The target is methylated-DNA--protein-cysteine methyltransferase from Corynebacterium callunae.

Target sequence: MEELDFMVLSLVDAIPPGRVATYGDIAALAGTGPRQVGRIMAEKGQLSNWWRVVRFDGGSQVAAAAKLKWESEGIAHSTGRNPKVRMQSHRLSETELLSLSVY

Starting nanobody, numbered sequentially along the chain: QVQLVESGGGLVQPGGSLRLSCAASGSTSGILLMGWYRQAPGEQRESVASMFSVGRIYYADSVKGRFTISRDNAKNTVALQMNSLKPEDTAVYYCHARVRRGWELVDYWGQGTQVTVSS

All structures and effects on binding described here come from a computer model's assessment of the interface, and none has been measured.

## Step 1: position 56

With tyrosine in place of the binder's Arg56, computed binding goes down sharply. The arginine, in CDR2, packs against the target's Asp25 and forms salt bridges with Asp25 and Glu94, while the tyrosine variant cannot be placed reliably on the target. Losing the positive charge between these acids is the likely cost, even though it removes a possible repulsion from the target's Arg91. The starting design remains the parent sequence.

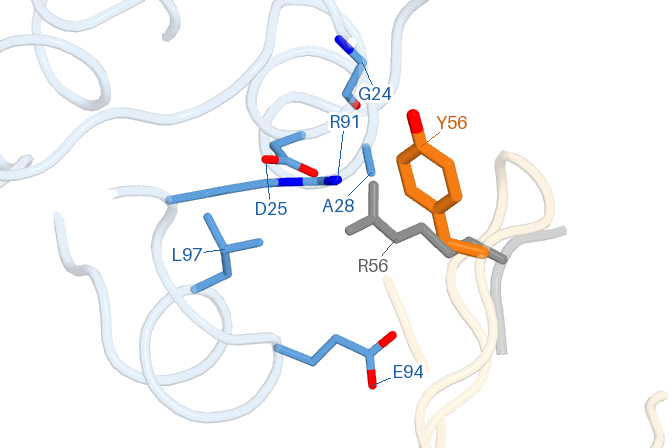
Tyrosine in place of Arg56 near target Asp25, Arg91 and Glu94, with the old side chain gray, the new one orange and target residues blue. Throughout, dashed lines are the polar contacts of just the one model drawn; some don't hold up in repeat predictions, and the text doesn't count them.

## Step 2: positions 100 and 105

Alanine in place of Arg100, together with arginine in place of Leu105, is predicted to be strongly deleterious. Both original CDR3 residues rest on the target's Met7, and Leu105 also meets target Val102. The variant has no dependable binding geometry. Shortening one side chain and putting a charge on a nonpolar patch could each do harm, and this step cannot separate them. Both mutations are dropped.

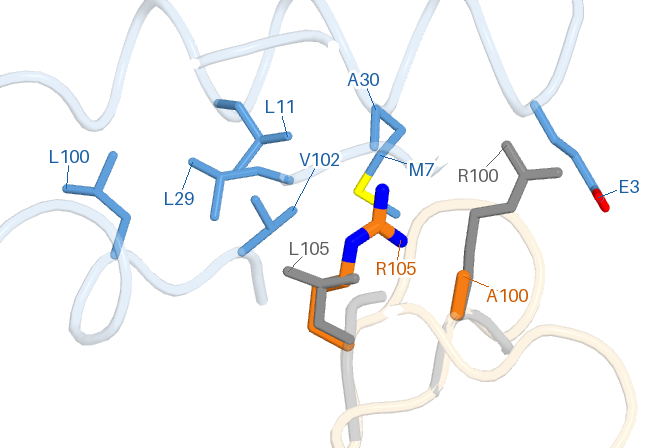
Alanine in place of Arg100 and arginine in place of Leu105, overlaid on the earlier pose near target Met7, Leu11 and Val102.

## Step 3: position 98

Histidine in place of the binder's Arg98 comes out behind in the prediction. From CDR3, the arginine hydrogen bonds to the backbone of target Leu98 and Leu100, where a helix ends. The model is unsure how the histidine variant sits. A shorter, mostly neutral side chain probably serves those backbone oxygens less well, and arginine stays.

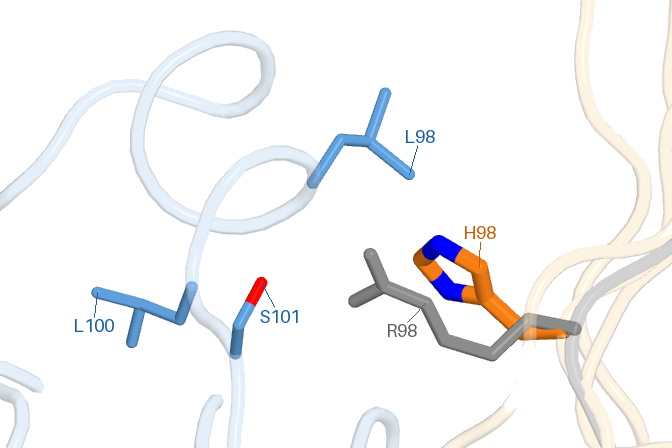
Histidine in place of Arg98, overlaid on the earlier pose beside target Leu98, Leu100 and Ser101.

## Step 4: positions 32 and 104

Valine in place of Leu32 and arginine in place of Glu104 together have a large positive predicted effect. In CDR1, Leu32 only grazes target residues Leu29 to Gly31, whereas valine packs against Gly31. In CDR3, Glu104 makes glancing contact with target Met7 and Val102, whereas arginine lies against target Tyr103. The binder's Leu105 loses its packing on Val102.

Closer fit at both sites may explain the gain, as may replacing an acid with a base against an acidic target. Neither mutation is tested alone, so the credit is shared, and both enter the parent sequence.

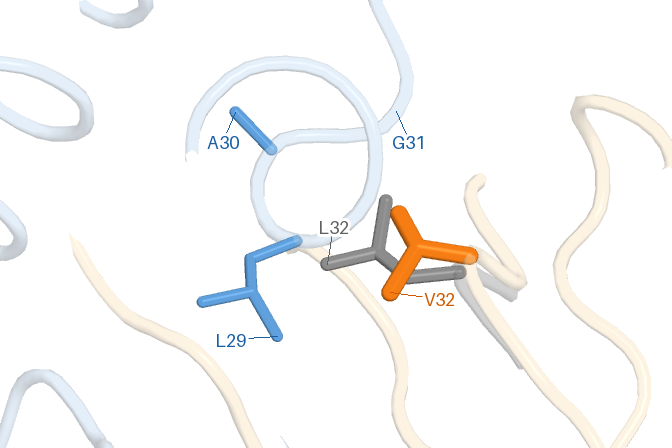
Valine in place of Leu32, with target Leu29, Ala30 and Gly31.

## Step 5: position 52

Aspartate in place of the binder's Phe52 sends computed binding far down. This CDR2 ring covers target Ala28 and Leu98, and the aspartate variant yields no trustworthy complex. The mutation presumably strips away nonpolar contact while bringing a negative charge close to target Glu94. It is not kept.

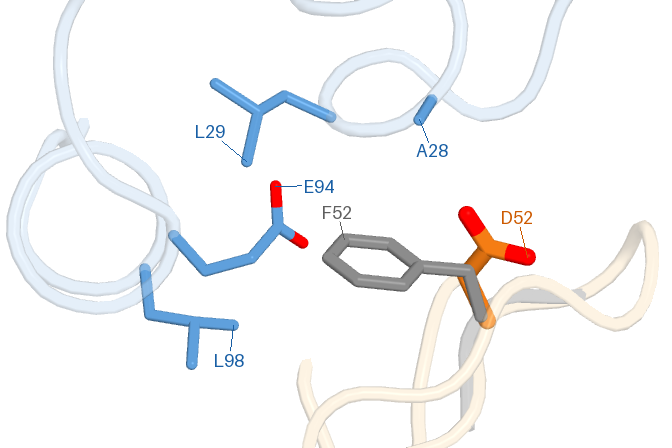
Aspartate in place of Phe52, overlaid on the earlier pose near target Ala28, Glu94 and Leu98.

## Step 6: position 52

Tyrosine in place of Phe52 is predicted to be beneficial. The binder's ring still covers target Ala28 and Leu98, and the residue now also packs against Glu94 and hydrogen bonds to it. The added hydroxyl appears to gain a polar partner without sacrificing the nonpolar fit. Tyr52 joins the parent sequence.

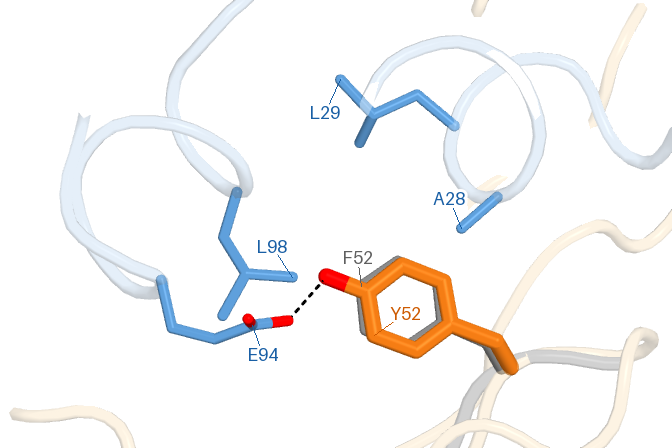
Tyrosine in place of Phe52, among target Ala28, Leu29, Glu94 and Leu98.

## Step 7: positions 52 and 100

The combination of phenylalanine in place of Tyr52 and valine in place of Arg100 comes out far behind in the prediction. Phenylalanine keeps target Ala28 and Leu98 but gives up Glu94. Valine still touches target Met7 but lacks the hydrogen bond that Arg100 makes to the Ala30 backbone in the parent sequence. The binder's Arg56 also stops packing on target Asp25. Undoing step 6 probably accounts for some of the loss, though the share of position 100 cannot be read here. Neither mutation is retained.

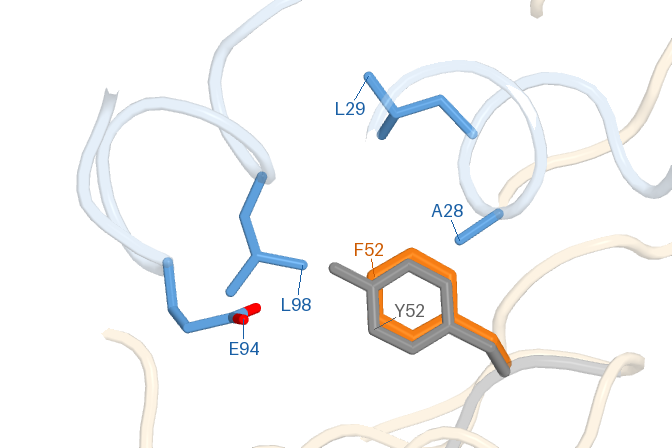
Phenylalanine in place of Tyr52, with target Ala28, Glu94 and Leu98.

## Step 8: position 52

For tryptophan in place of Tyr52, the predicted effect is strongly negative. The larger ring packs on target Ala28, Leu29 and Leu98, and the binder's Arg56 picks up contact with Ala28, but position 52 no longer touches or hydrogen bonds to Glu94. Extra nonpolar contact seems a poor exchange for a well-placed hydroxyl, and tyrosine stays.

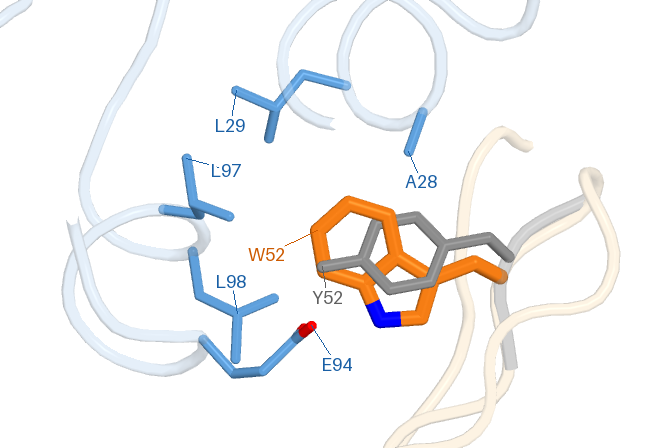
Tryptophan in place of Tyr52, with target Ala28, Leu29, Glu94 and Leu98.

## Step 9: position 105

Computed binding goes down with isoleucine in place of the binder's Leu105. Both residues pack on target Met7 and form a backbone-to-backbone hydrogen bond with target Val102, and isoleucine adds packing on Val102. These contacts do not explain the decline. Branching next to the backbone may suit this part of CDR3 less well. Leucine is retained.

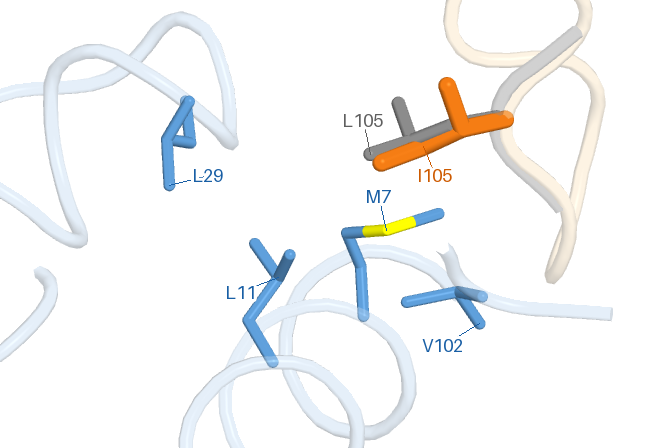
Isoleucine in place of Leu105, beside target Met7, Leu11, Leu29 and Val102.

## Step 10: position 105

Valine in place of Leu105 is predicted to be highly deleterious. The model no longer settles on a pose, so leucine's contacts with target Met7 and Val102 have no counterpart to compare. Valine branches as isoleucine does and is also shorter, which suggests that both shape and reach matter. The parent sequence is unchanged.

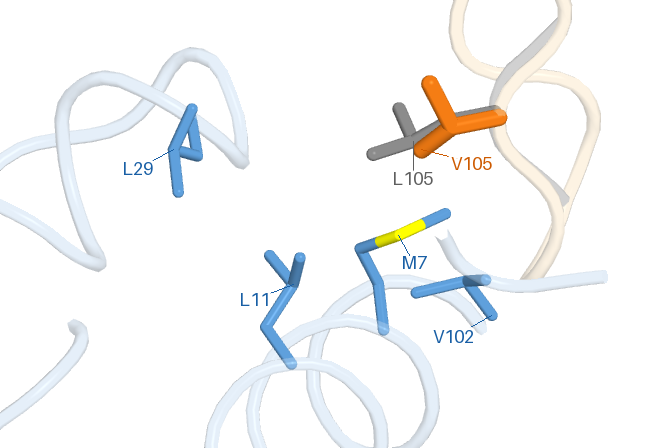
Valine in place of Leu105, overlaid on the earlier pose near target Met7, Leu11 and Val102.

## Step 11: position 52

With isoleucine in place of Tyr52, the design falls far behind in the prediction. The binder adopts a different pose, with position 52 against target Phe6 and Met7 instead of Ala28, Glu94 and Leu98. Hydrophobicity alone seems insufficient to hold the original arrangement without a flat ring. The mutation is discarded.

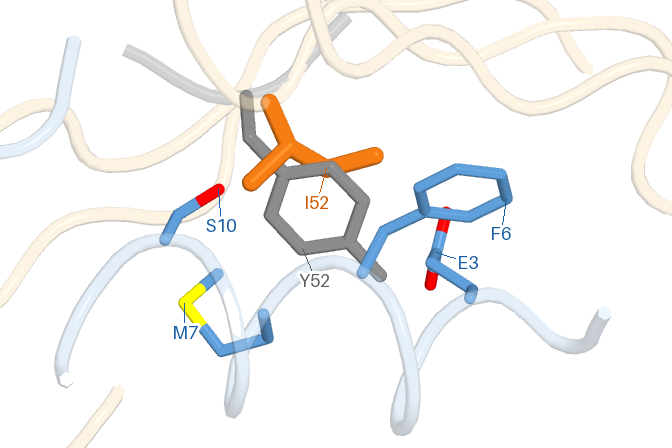
Isoleucine in place of Tyr52 near target Phe6 and Met7, with the old binder overlaid on the new pose.

## Step 12: position 102

Histidine in place of the binder's Gly102 is predicted to be neutral. The CDR3 glycine only brushes target Glu3 and Met7. Histidine hydrogen bonds to Glu3, and the neighbouring binder residue Trp103 gains contact with target Glu2. These additions bring no clear benefit, perhaps because an exposed hydrogen bond competes with water. The parent sequence keeps glycine.

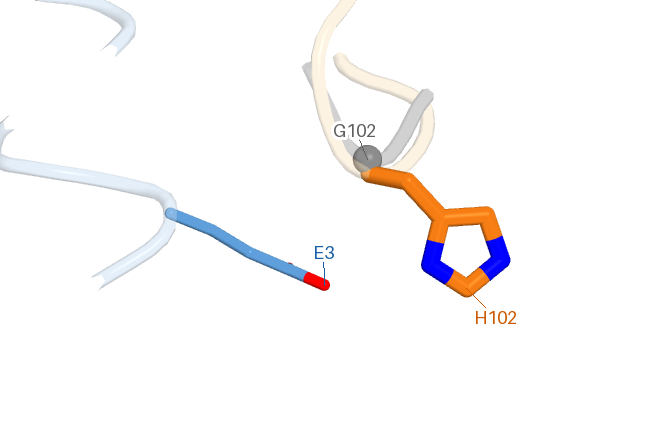
Histidine in place of Gly102, beside target Glu3.

## Step 13: position 100

Valine in place of the binder's Arg100, this time alone, lowers computed binding markedly. Packing on target Met7 survives, but the hydrogen bond to the Ala30 backbone is lost, as is the contact between binder Trp103 and target Glu3. This mutation could therefore account for much of the loss in step 7. Arginine's length and polar tip probably both contribute, and it stays.

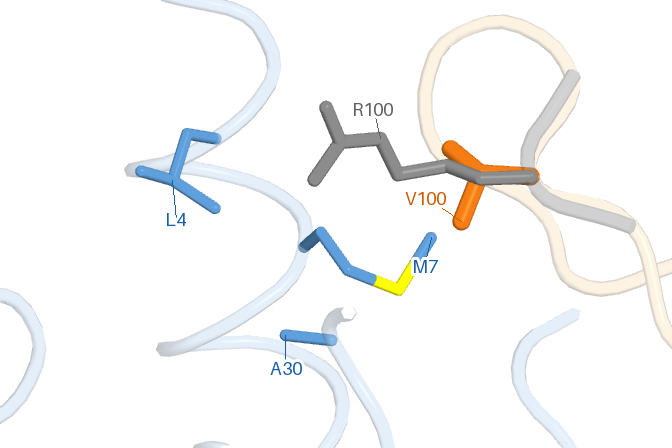
Valine in place of Arg100, with target Leu4, Met7 and Ala30.

## Step 14: positions 52 and 58

Aspartate in place of Tyr52, paired with histidine in place of Tyr58, has a large negative predicted effect. Both CDR2 tyrosines pack on target Glu94 and Leu98, with Tyr58 also reaching Thr95, and the variant's placement is uncertain. Aspartate at 52 is already damaging in step 5, so little can be concluded about histidine at 58. Both tyrosines remain.

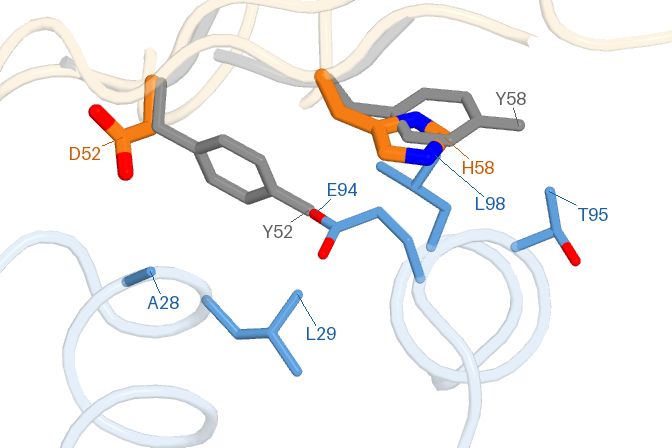
Aspartate in place of Tyr52 and histidine in place of Tyr58, overlaid on the earlier pose near target Ala28, Glu94, Thr95 and Leu98.

## Step 15: position 33

Valine in place of the binder's Leu33 leaves computed binding about level. Either side chain packs on target Leu98 from CDR1, so the site appears to tolerate a smaller aliphatic residue. With no clear gain, leucine is kept.

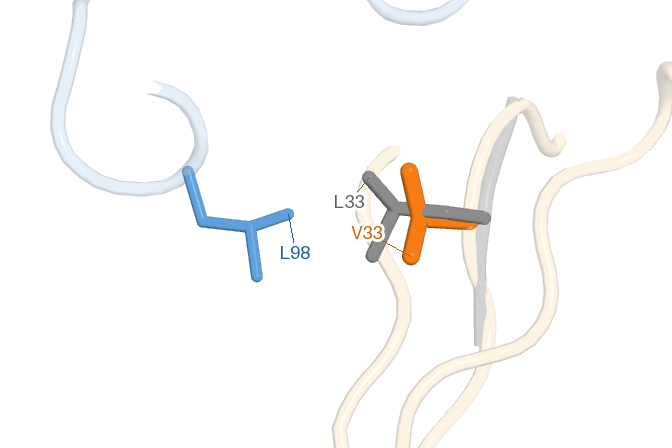
Valine in place of Leu33, against target Leu98.

## Step 16: position 98

With lysine in place of the binder's Arg98, computed binding goes up. Lysine preserves the hydrogen bonds to the backbone of target Leu98 and Leu100, adds one to Ser101, and packs on Leu29 and Leu98. Elsewhere, binder Trp103 gains contact with target Val102 and Tyr103, and binder Leu105 with target Leu11. Unlike histidine, lysine retains reach and positive charge, and its slimmer tip may let CDR3 settle closer. The mutation is carried forward.

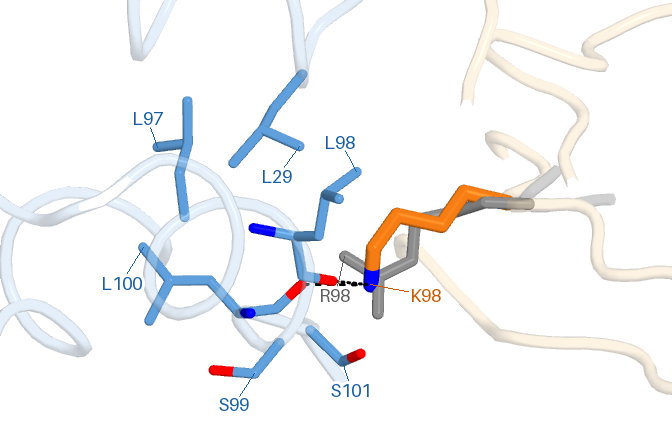
Lysine in place of Arg98, with target Leu29, Leu98, Leu100 and Ser101.

## The resulting design

The best design overall is the one from step 16. It differs from the start by Val32, Tyr52, Lys98 and Arg104, comes out far ahead of it in the prediction, and has a confidently modelled interface.

Final sequence: QVQLVESGGGLVQPGGSLRLSCAASGSTSGIVLMGWYRQAPGEQRESVASMYSVGRIYYADSVKGRFTISRDNAKNTVALQMNSLKPEDTAVYYCHAKVRRGWRLVDYWGQGTQVTVSS

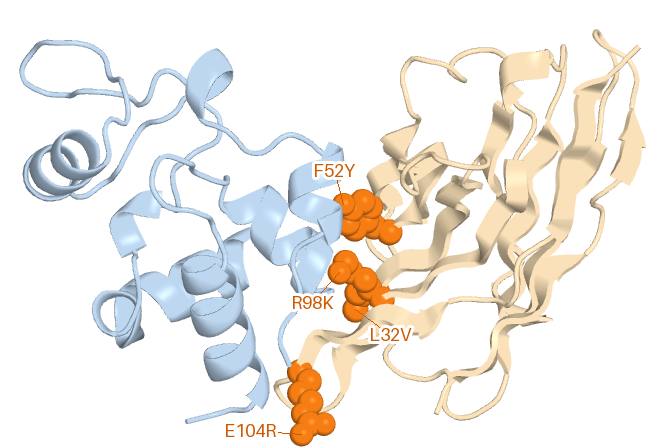
The whole final complex, with the target pale blue, the binder pale orange and the side chains that differ from the start as orange spheres.

## What the predictions favor

On the target surface formed by Asp25, Ala28, Glu94 and Leu98, the predictions favor tyrosine at binder position 52, combining ring packing with a hydrogen bond to Glu94, and arginine at 56 to pair with the acids. Binder residues Leu33, Ser50, Val54 and Tyr58 complete the packing here, and valine serves about as well at 33.

Along the target's C-terminal stretch, lysine is preferred at binder position 98, where it engages backbone oxygens and Ser101, which binder Asp107 also hydrogen bonds to. Val32 against target Gly31 and Arg104 against target Tyr103 are supported only as a pair. Around target Met7, the binder does best with leucine at 105 and arginine at 100, which in the final model packs on Leu4 and Met7. Binder Trp103, never varied, covers target Glu3, Phe6, Val102 and Tyr103.

The predictions argue against aspartate, isoleucine or tryptophan at 52, tyrosine at 56, histidine at 98, valine at 100, and isoleucine or valine at 105. Added contacts alone are a poor guide, since those gained in steps 8, 9 and 12 bring no rise in computed binding.